# Designing a minibinder against a winged helix-turn-helix regulator

The target was a winged helix-turn-helix transcriptional regulator from Streptomycetaceae, or possibly one domain of it.

Target sequence: MPDRIGRWRRRGSDGDQGRQRDGSSEYLQRNPEKFPMADSDRFLQGIHDVRHLISGEWTWDVLVTLHGGPLHYTILLDAIQSKQNGSGWPGKKHNYLRDGTLNRTLRRLEQGDLVKHNRETEFPYRSAYELTPPAKELLTAMVPVVVWAESNADLVEHARQRRRAEKSGGD

Starting binder, 67 residues: NENEEKIARLEFLLSIALDGLASLEERAEEVRRSGDDPEEYERLKEMVEIFKGNVEMIRERLRELRQ

This is the structural model for those sequences.
């Protein structure tokens, strides 16, 4: 019966209903079928897997830039470097992508099968990076998350500004 | 102007959504043709419907801005 994934979530904003340690709220008709622990664990595992798969400050910049099709390394580097810097969030590396960082990012993405590096063995020895089908699907899977962020722009901007204030000593 | 900028961003988002939907549809068709894994085919069909929903959401927002 319990209907509560949506309802339970919305109550999480009212201070602290979470004095309990169980993984789910009223959904807990003492009926684990509505929120079995295995389903919650699988959801959390999926979140962890994606977080690790796309780790790295420049991962999304690479994936989004390659959306338009295969690019040679220098064109990819130039395209990312020519944009407004970073994500707008405070950090030590946000403003400029260096060669070594792009190379490491591409190797991680290649190892995770999100980017393919096509190396020709014959002259003119062309070399290009492109998205794999799973990476295209991952970008598509992120669409509703991006829409959510745009729909919550005030929340996001406020969070960015508070992070900046914390890093600069509260000014 | 602001609506033109919003439209351009949504059109880019639509291009991402359509590209991934096409890739998923091709993968689902390959799995269907092989016949080797019907459970995977059913999972892929569910994902296709979800991705179609993403496309329709973006198209609806574009219609609102253009009207």
């Amino acid at each position: 019966m319990p209907d509560r994934i949506g309802r339970w979530r919305r109550r999480g904003s009212d201070g602290d209903q979470g004095r309990q340690r169980d993984g789910s709220s009223e959904y807990l008709q003492r009926n684990p079928e509505k929120f079995p622990m295995a389903d919650s664990d699988r959801f959390l595992q999926g979140i962890h897997d994606v977080r690790h798969l796309i780790s790295g400050e420049w991962t999304w910049d690479v994936l989004v830039t390659l959306h338009g099709g295969p690019l040679h390394y220098t064109i990819l580097l130039d395209a990312i470097q020519s944009k407004q810097n970073g994500s707008g969030w405070p950090g030590k590396k946000h403003n400029y992508l260096r060669d070594g960082t792009l190379n490491r990012t591409l190797r991680r993405l290649e190892q995770g099968d999100l980017v393919k590096h096509n190396r020709e063995t014959e002259f003119p020895y062309r070399s290009a990076y492109e998205l794999t089908p799973p990476a295209k699907e991952l970008l598509t899977a992120m669409v509703p998350v991006v829409v959510w962020a745009e729909s919550n722009a005030d929340l996001v901007e406020h969070a960015r500004q508070r992070r900046r204030a914390e890093k600069s000593g509260g000014d | 102007n602001e609506n033109e900028e919003k439209i351009a961003r949504l059109e880019f988002l639509l291009s991402i959504a359509l590209d991934g939907l096409a890739s998923l549809e091709e993968r689902a068709e390959e799995v269907r043709r092989s016949g080797d894994d019907p459970e995977e085919y059913e999972r892929l069909k569910e994902m296709v419907e979800i991705f179609k929903g993403n496309v329709e959401m973006i198209r609806e927002r574009l219609r609102e801005l253009r009207q």

The site was a helical surface of the target, comprising Val64, His67 and a stretch from Pro133 to Glu150 that mixes nonpolar and charged side chains. The binder faced it with two helices. All structures and binding effects described here were computed, not observed. Each mutant was built on the running best and compared with it.

## 1. Phe12→Leu

With Phe12→Leu, the modelled interface deteriorated. Phe12, on the binder's first helix, had packed against the target's Val64 and His67, whereas the mutant could not be placed reliably. Leucine is hydrophobic too, so the ring's size or flat face probably mattered. Phe12 stayed.

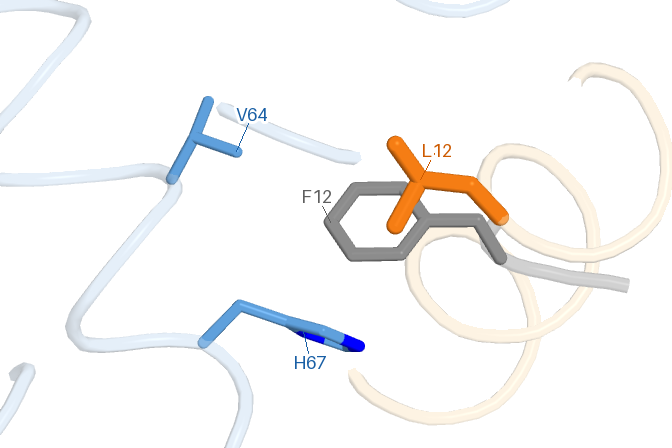
Phe12→Leu beside target Val64 and His67, with the old side chain gray, the new one orange and target residues blue. Only one of the repeated predictions is pictured each time, with dashes for its possible hydrogen bonds; some don't hold up in repeat predictions, and the text doesn't count them.

## 2. Met57→Phe

Met57→Phe left the modelled interface essentially unchanged. At this second-helix position, both side chains rested on the target's Val147, suggesting that either nonpolar shape sufficed. The swap was not kept.

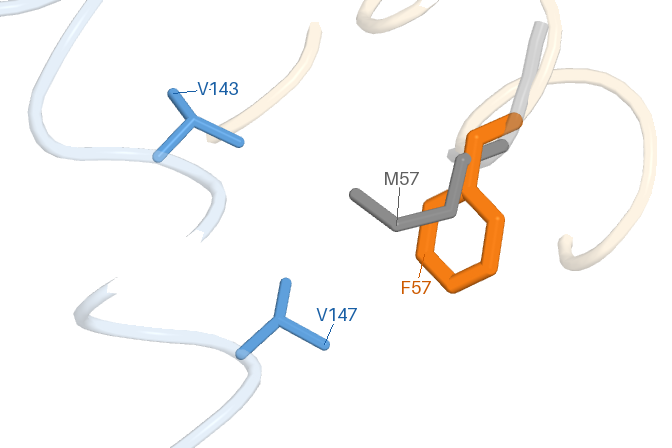
Met57→Phe near target Val143 and Val147.

## 3. Ile16→Val

Ile16→Val was predicted to destabilize the complex. The first-helix isoleucine had lain against the target's His67 and Leu139, with a backbone hydrogen bond to Thr140. No dependable pose emerged with valine, which is one carbon shorter and may have lacked the reach to fill this space. Ile16 was retained.

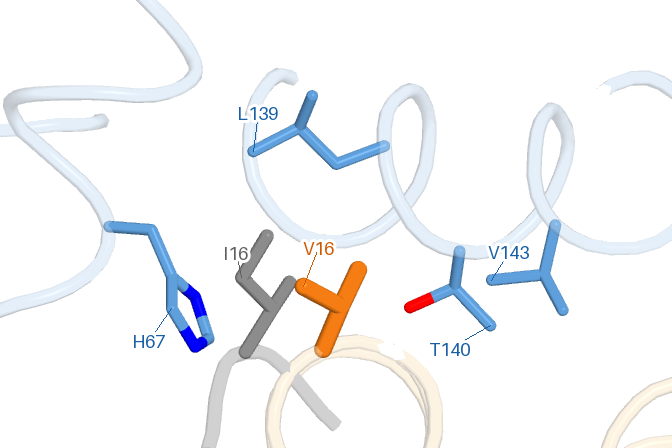
Ile16→Val among target His67, Leu139, Thr140 and Val143.

## 4. Arg27→Lys + Arg61→His

The modelled interface deteriorated sharply with Arg27→Lys + Arg61→His. Arg27, on the first helix, had formed a salt bridge with the target's Glu137, while Arg61, on the second, had only grazed its Val147.

The mutant's position was uncertain. Lysine keeps the charge but lacks arginine's broad hydrogen-bonding group, a plausible cost, though neither swap was tested alone. Both were dropped.

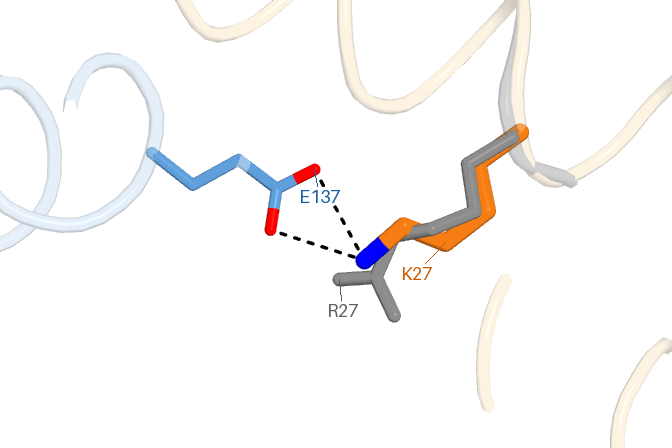
Arg27→Lys beside target Glu137.

## 5. Asp19→Ser

Asp19→Ser was predicted to stabilize the complex. The first-helix aspartate had packed against the target's Lys136 and formed a salt bridge with it; serine merely brushed His67, Lys136 and Thr140.

These contacts do not explain the gain. Exposed salt bridges can be worth little because both charges give up water, and a smaller residue may have let the helix settle better. This mutant became the running best.

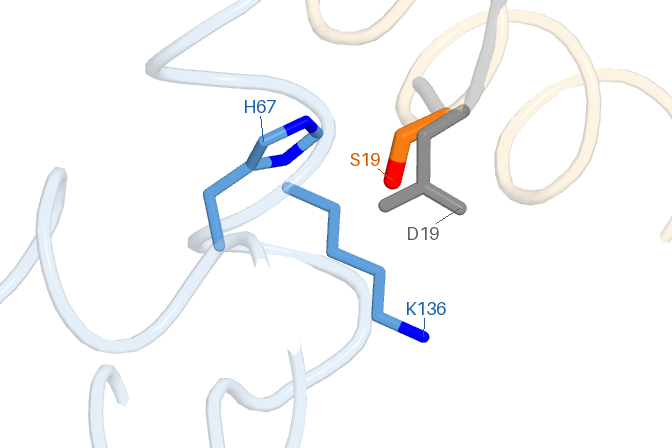
Asp19→Ser near target His67 and Lys136.

## 6. Ser19→Trp + Ser23→His

Ser19→Trp + Ser23→His was predicted to destabilize the complex severely. On the first helix, Ser19 had made only light contact, but Ser23 had nestled against the target's Pro133 and Glu137, hydrogen-bonding to the former's backbone and to the latter.

No trustworthy pose was found. Rings one turn apart may have crowded a close-fitting surface, with either or both responsible. The serines stayed.

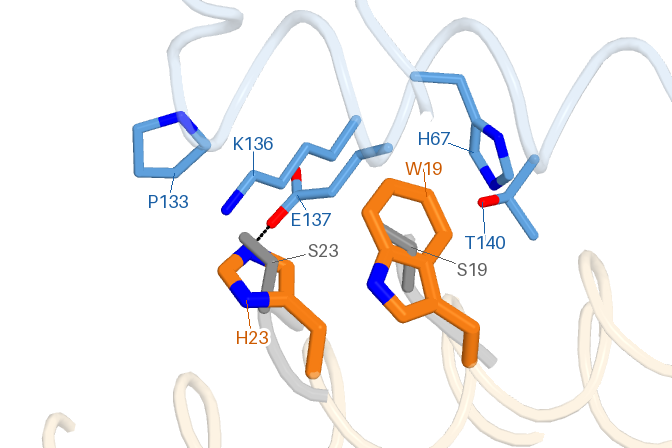
Ser19→Trp + Ser23→His near target His67, Pro133, Lys136, Glu137 and Thr140.

## 7. Asn54→Thr

After Asn54→Thr, the modelled interface improved greatly. In the running best, this second-helix asparagine had packed against the target's Val143. Threonine reached both Val143 and Pro144, and the binder's Ile16 also gained contact with Val143.

A compact, methyl-bearing side chain likely suited this nonpolar patch better than a polar amide did. The swap joined Ser19 in the running best.

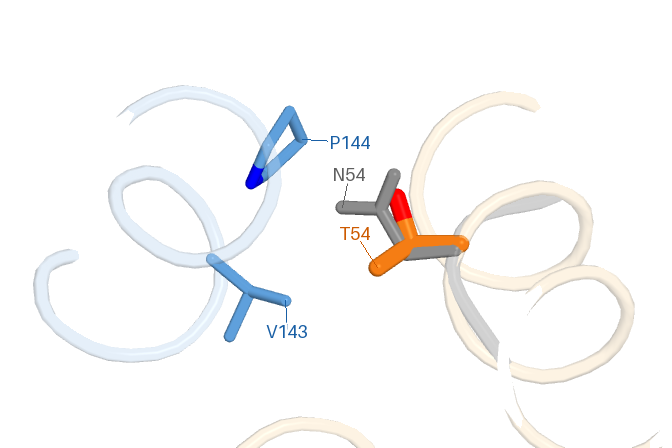
Asn54→Thr at target Val143 and Pro144, with the old binder laid onto the new pose.

## 8. Phe51→Met

Phe51→Met caused the modelled interface to deteriorate markedly. The second-helix ring had covered the target's Glu137, Thr140 and Ala141. Methionine no longer reached Ala141, and the binder's Ser23 lost its hydrogen bond to the backbone of target Pro133.

The rigid ring may therefore have helped seat both helices. Phe51 was retained.

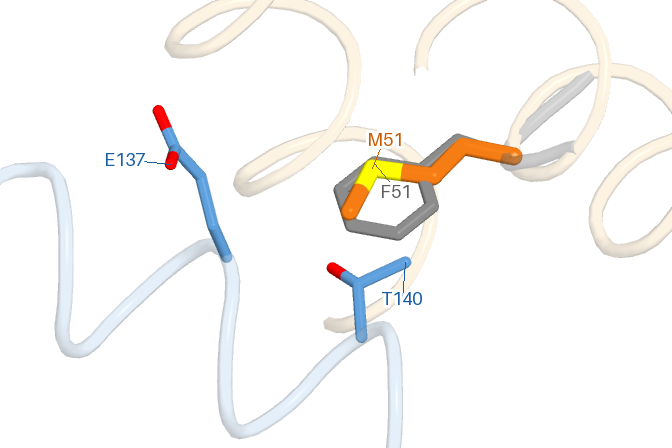
Phe51→Met beside target Glu137 and Thr140, with the old binder laid onto the new pose.

## 9. Ala17→Asn + Ser19→Gln

A large destabilization of the complex was predicted for Ala17→Asn + Ser19→Gln. Both original first-helix residues had lightly touched the target's Thr140, with Ser19 also skimming His67 and Lys136.

The mutant had no reliable placement. Larger amides may have lacked room or hydrogen-bond partners, but their separate effects were unknown. Neither was carried forward.

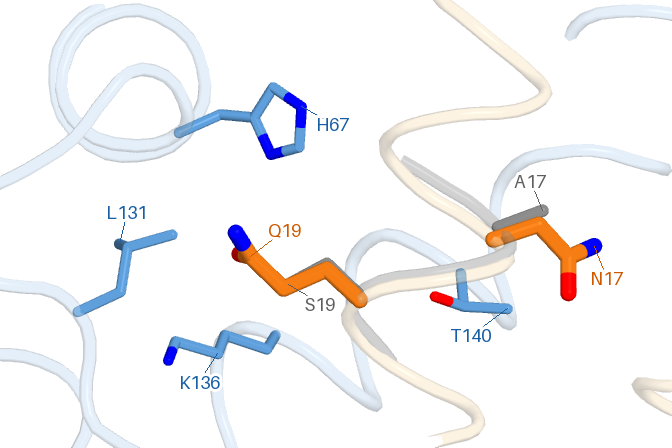
Ala17→Asn + Ser19→Gln near target His67, Leu131, Lys136 and Thr140, with the mutant laid onto the earlier design's pose.

## 10. Glu39→Trp + Arg43→Trp

With Glu39→Trp + Arg43→Trp, the modelled interface deteriorated badly. Neither second-helix residue had held a steady contact with the target, and the mutant's pose was unresolved, so contacts offer no explanation. Replacing charges with large aromatic rings might have disturbed the binder itself or encouraged competing poses. The pair was discarded.

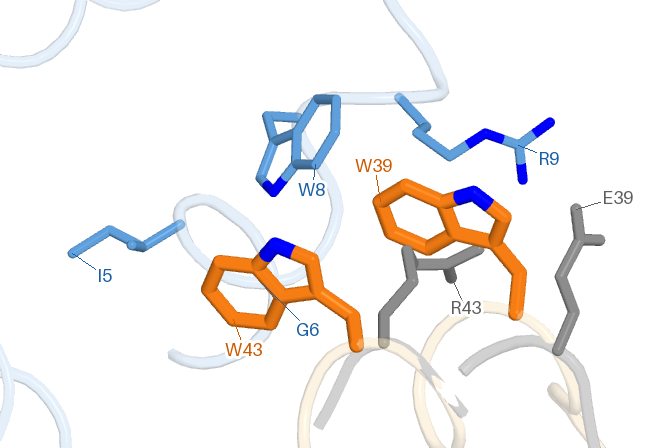
Glu39→Trp + Arg43→Trp with target Ile5, Gly6, Trp8 and Arg9, the mutant laid onto the earlier design's pose.

## 11. Ser19→Asp + Phe51→Leu

Ser19→Asp + Phe51→Leu was predicted to destabilize the complex strongly. It replaced the lightly contacting serine and the ring that had covered the target's Glu137, Thr140 and Ala141, and yielded no credible pose.

Earlier single swaps had favored serine over aspartate at 19 and phenylalanine over methionine at 51, so both changes may have contributed. The running best stood.

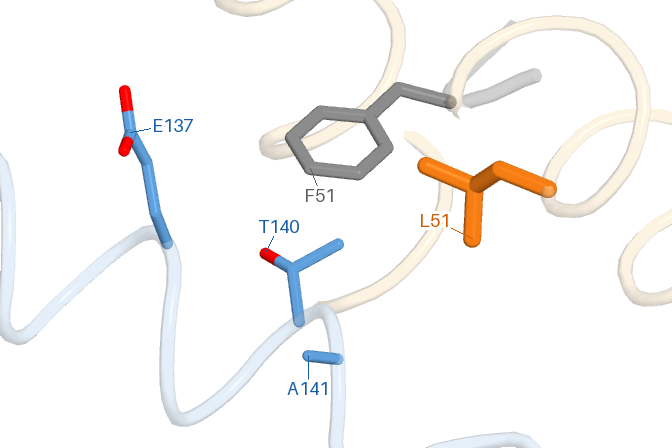
Phe51→Leu beside target Glu137, Thr140 and Ala141.

## 12. Glu39→Arg

Glu39→Arg was predicted to leave the complex about as stable as before. Neither side chain engaged the target consistently, which probably explains why reversing the charge mattered so little. Glu39 stayed.

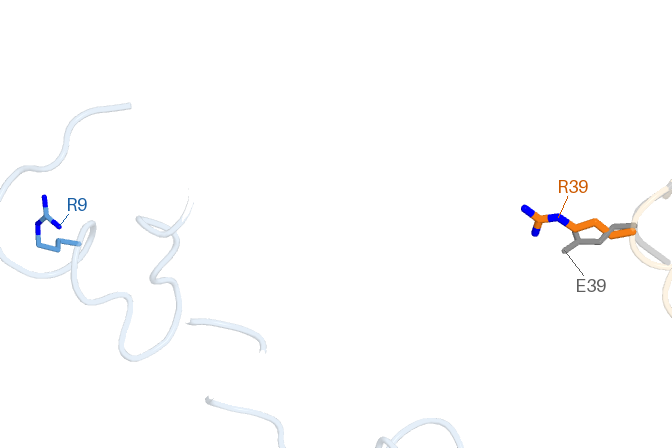
Glu39→Arg with target Arg9.

## 13. Leu13→Lys + Met47→Leu

The modelled interface improved with Leu13→Lys + Met47→Leu. On the first helix, Leu13 had packed against the target's Val143. Lysine kept that contact, extended to Val147 and formed a salt bridge with Glu150. Position 47, on the second helix, had no steady target contact before or after.

Lysine's hydrocarbon stem and charged tip suit a nonpolar patch bordered by an acid. That made it the likelier contributor, although the swaps were never separated. Both entered the running best.

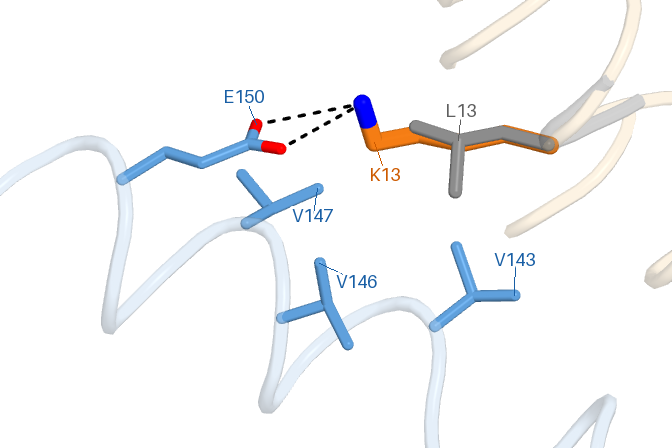
Leu13→Lys near target Val143, Val146, Val147 and Glu150.

## 14. Asp36→Asn

Asp36→Asn made no appreciable difference to the modelled interface. This binder loop position had no lasting target contact with either residue, so its charge apparently mattered little. The swap was not adopted.

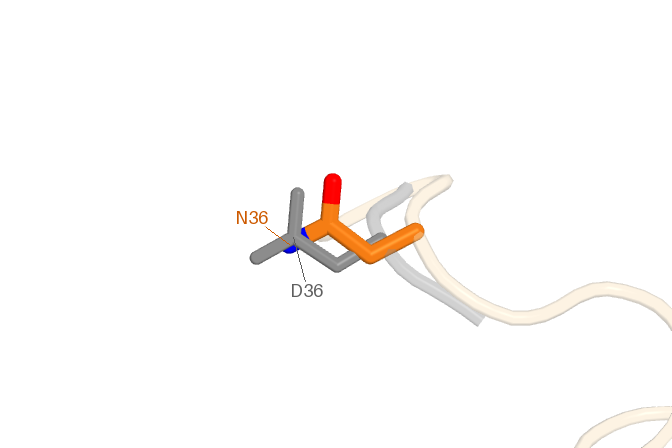
Asp36→Asn, with no target residue close enough to be drawn.

## 15. Phe51→Ala

Phe51→Ala was predicted to destabilize the complex. Where the ring had spanned the target's Glu137, Thr140 and Ala141, alanine only grazed Thr140.

Lost packing was the likely cause. Yet methionine had cost more, on an earlier running best, so size alone did not account for the preference, and the ring's shape probably counted too. Phe51 remained.

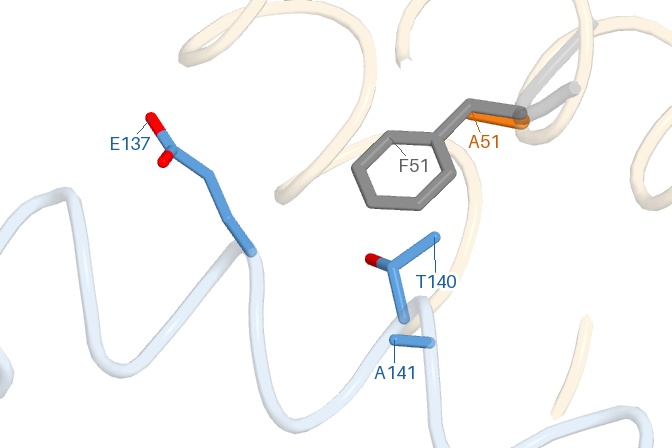
Phe51→Ala beside target Glu137, Thr140 and Ala141.

## 16. Leu24→Ala

With Leu24→Ala, the modelled interface held roughly steady. The first-helix leucine had packed against the target's Glu137; alanine still did so and added a backbone hydrogen bond to it. Leucine's extra bulk seemed dispensable, but the swap brought no clear gain and was not kept.

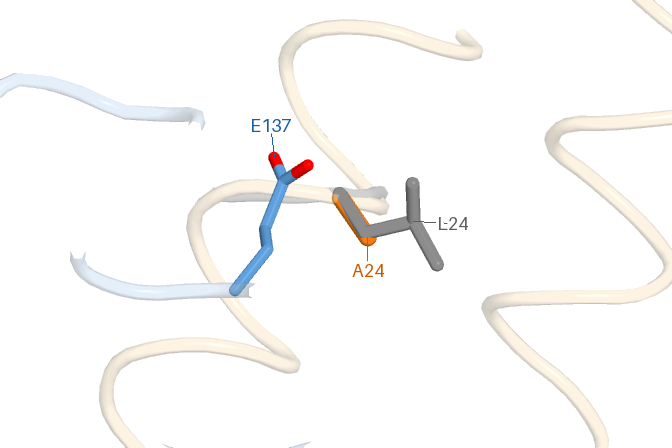
Leu24→Ala beside target Glu137.

## The best design and what the target favored

The best design overall was mutant 13, carrying Leu13→Lys + Asp19→Ser + Met47→Leu + Asn54→Thr. Its modelled interface was confidently placed and greatly improved over the start.

Final sequence: NENEEKIARLEFKLSIALSGLASLEERAEEVRRSGDDPEEYERLKELVEIFKGTVEMIRERLRELRQ

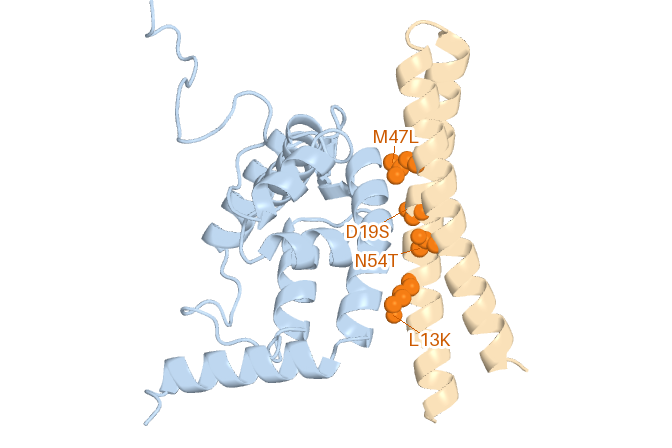
The whole final complex, with the target pale blue, the binder pale orange and side chains that differ from the start as orange spheres.

The predictions favored a core of well-fitted nonpolar side chains: binder Phe12 on target Val64 and His67, binder Ile16 on target His67, Leu139 and Val143, and binder Phe51 across target Glu137, Thr140 and Ala141. Compact threonine was preferred over asparagine at binder position 54, against target Val143 and Pro144.

The first helix ran close to the target's Thr140, making backbone hydrogen bonds through Ile16, Ala17 and Gly20, and small residues appeared to suit positions 17, 19 and 23. Around this core, binder Ser15 hydrogen-bonded to target His67, and binder Ser23 to target Pro133 and Glu137. Long positive side chains, binder Lys13 and Arg27, paired with target Glu150 and Glu137, respectively. These roles rested on contacts or combined swaps, and so were less certain.

Binder positions 24, 36, 39 and 57 tolerated the single swaps tried. The predictions argued against shrinking Ile16, replacing either phenylalanine, restoring Asp19, crowding the first helix's small residues, or placing tryptophans together at 39 and 43.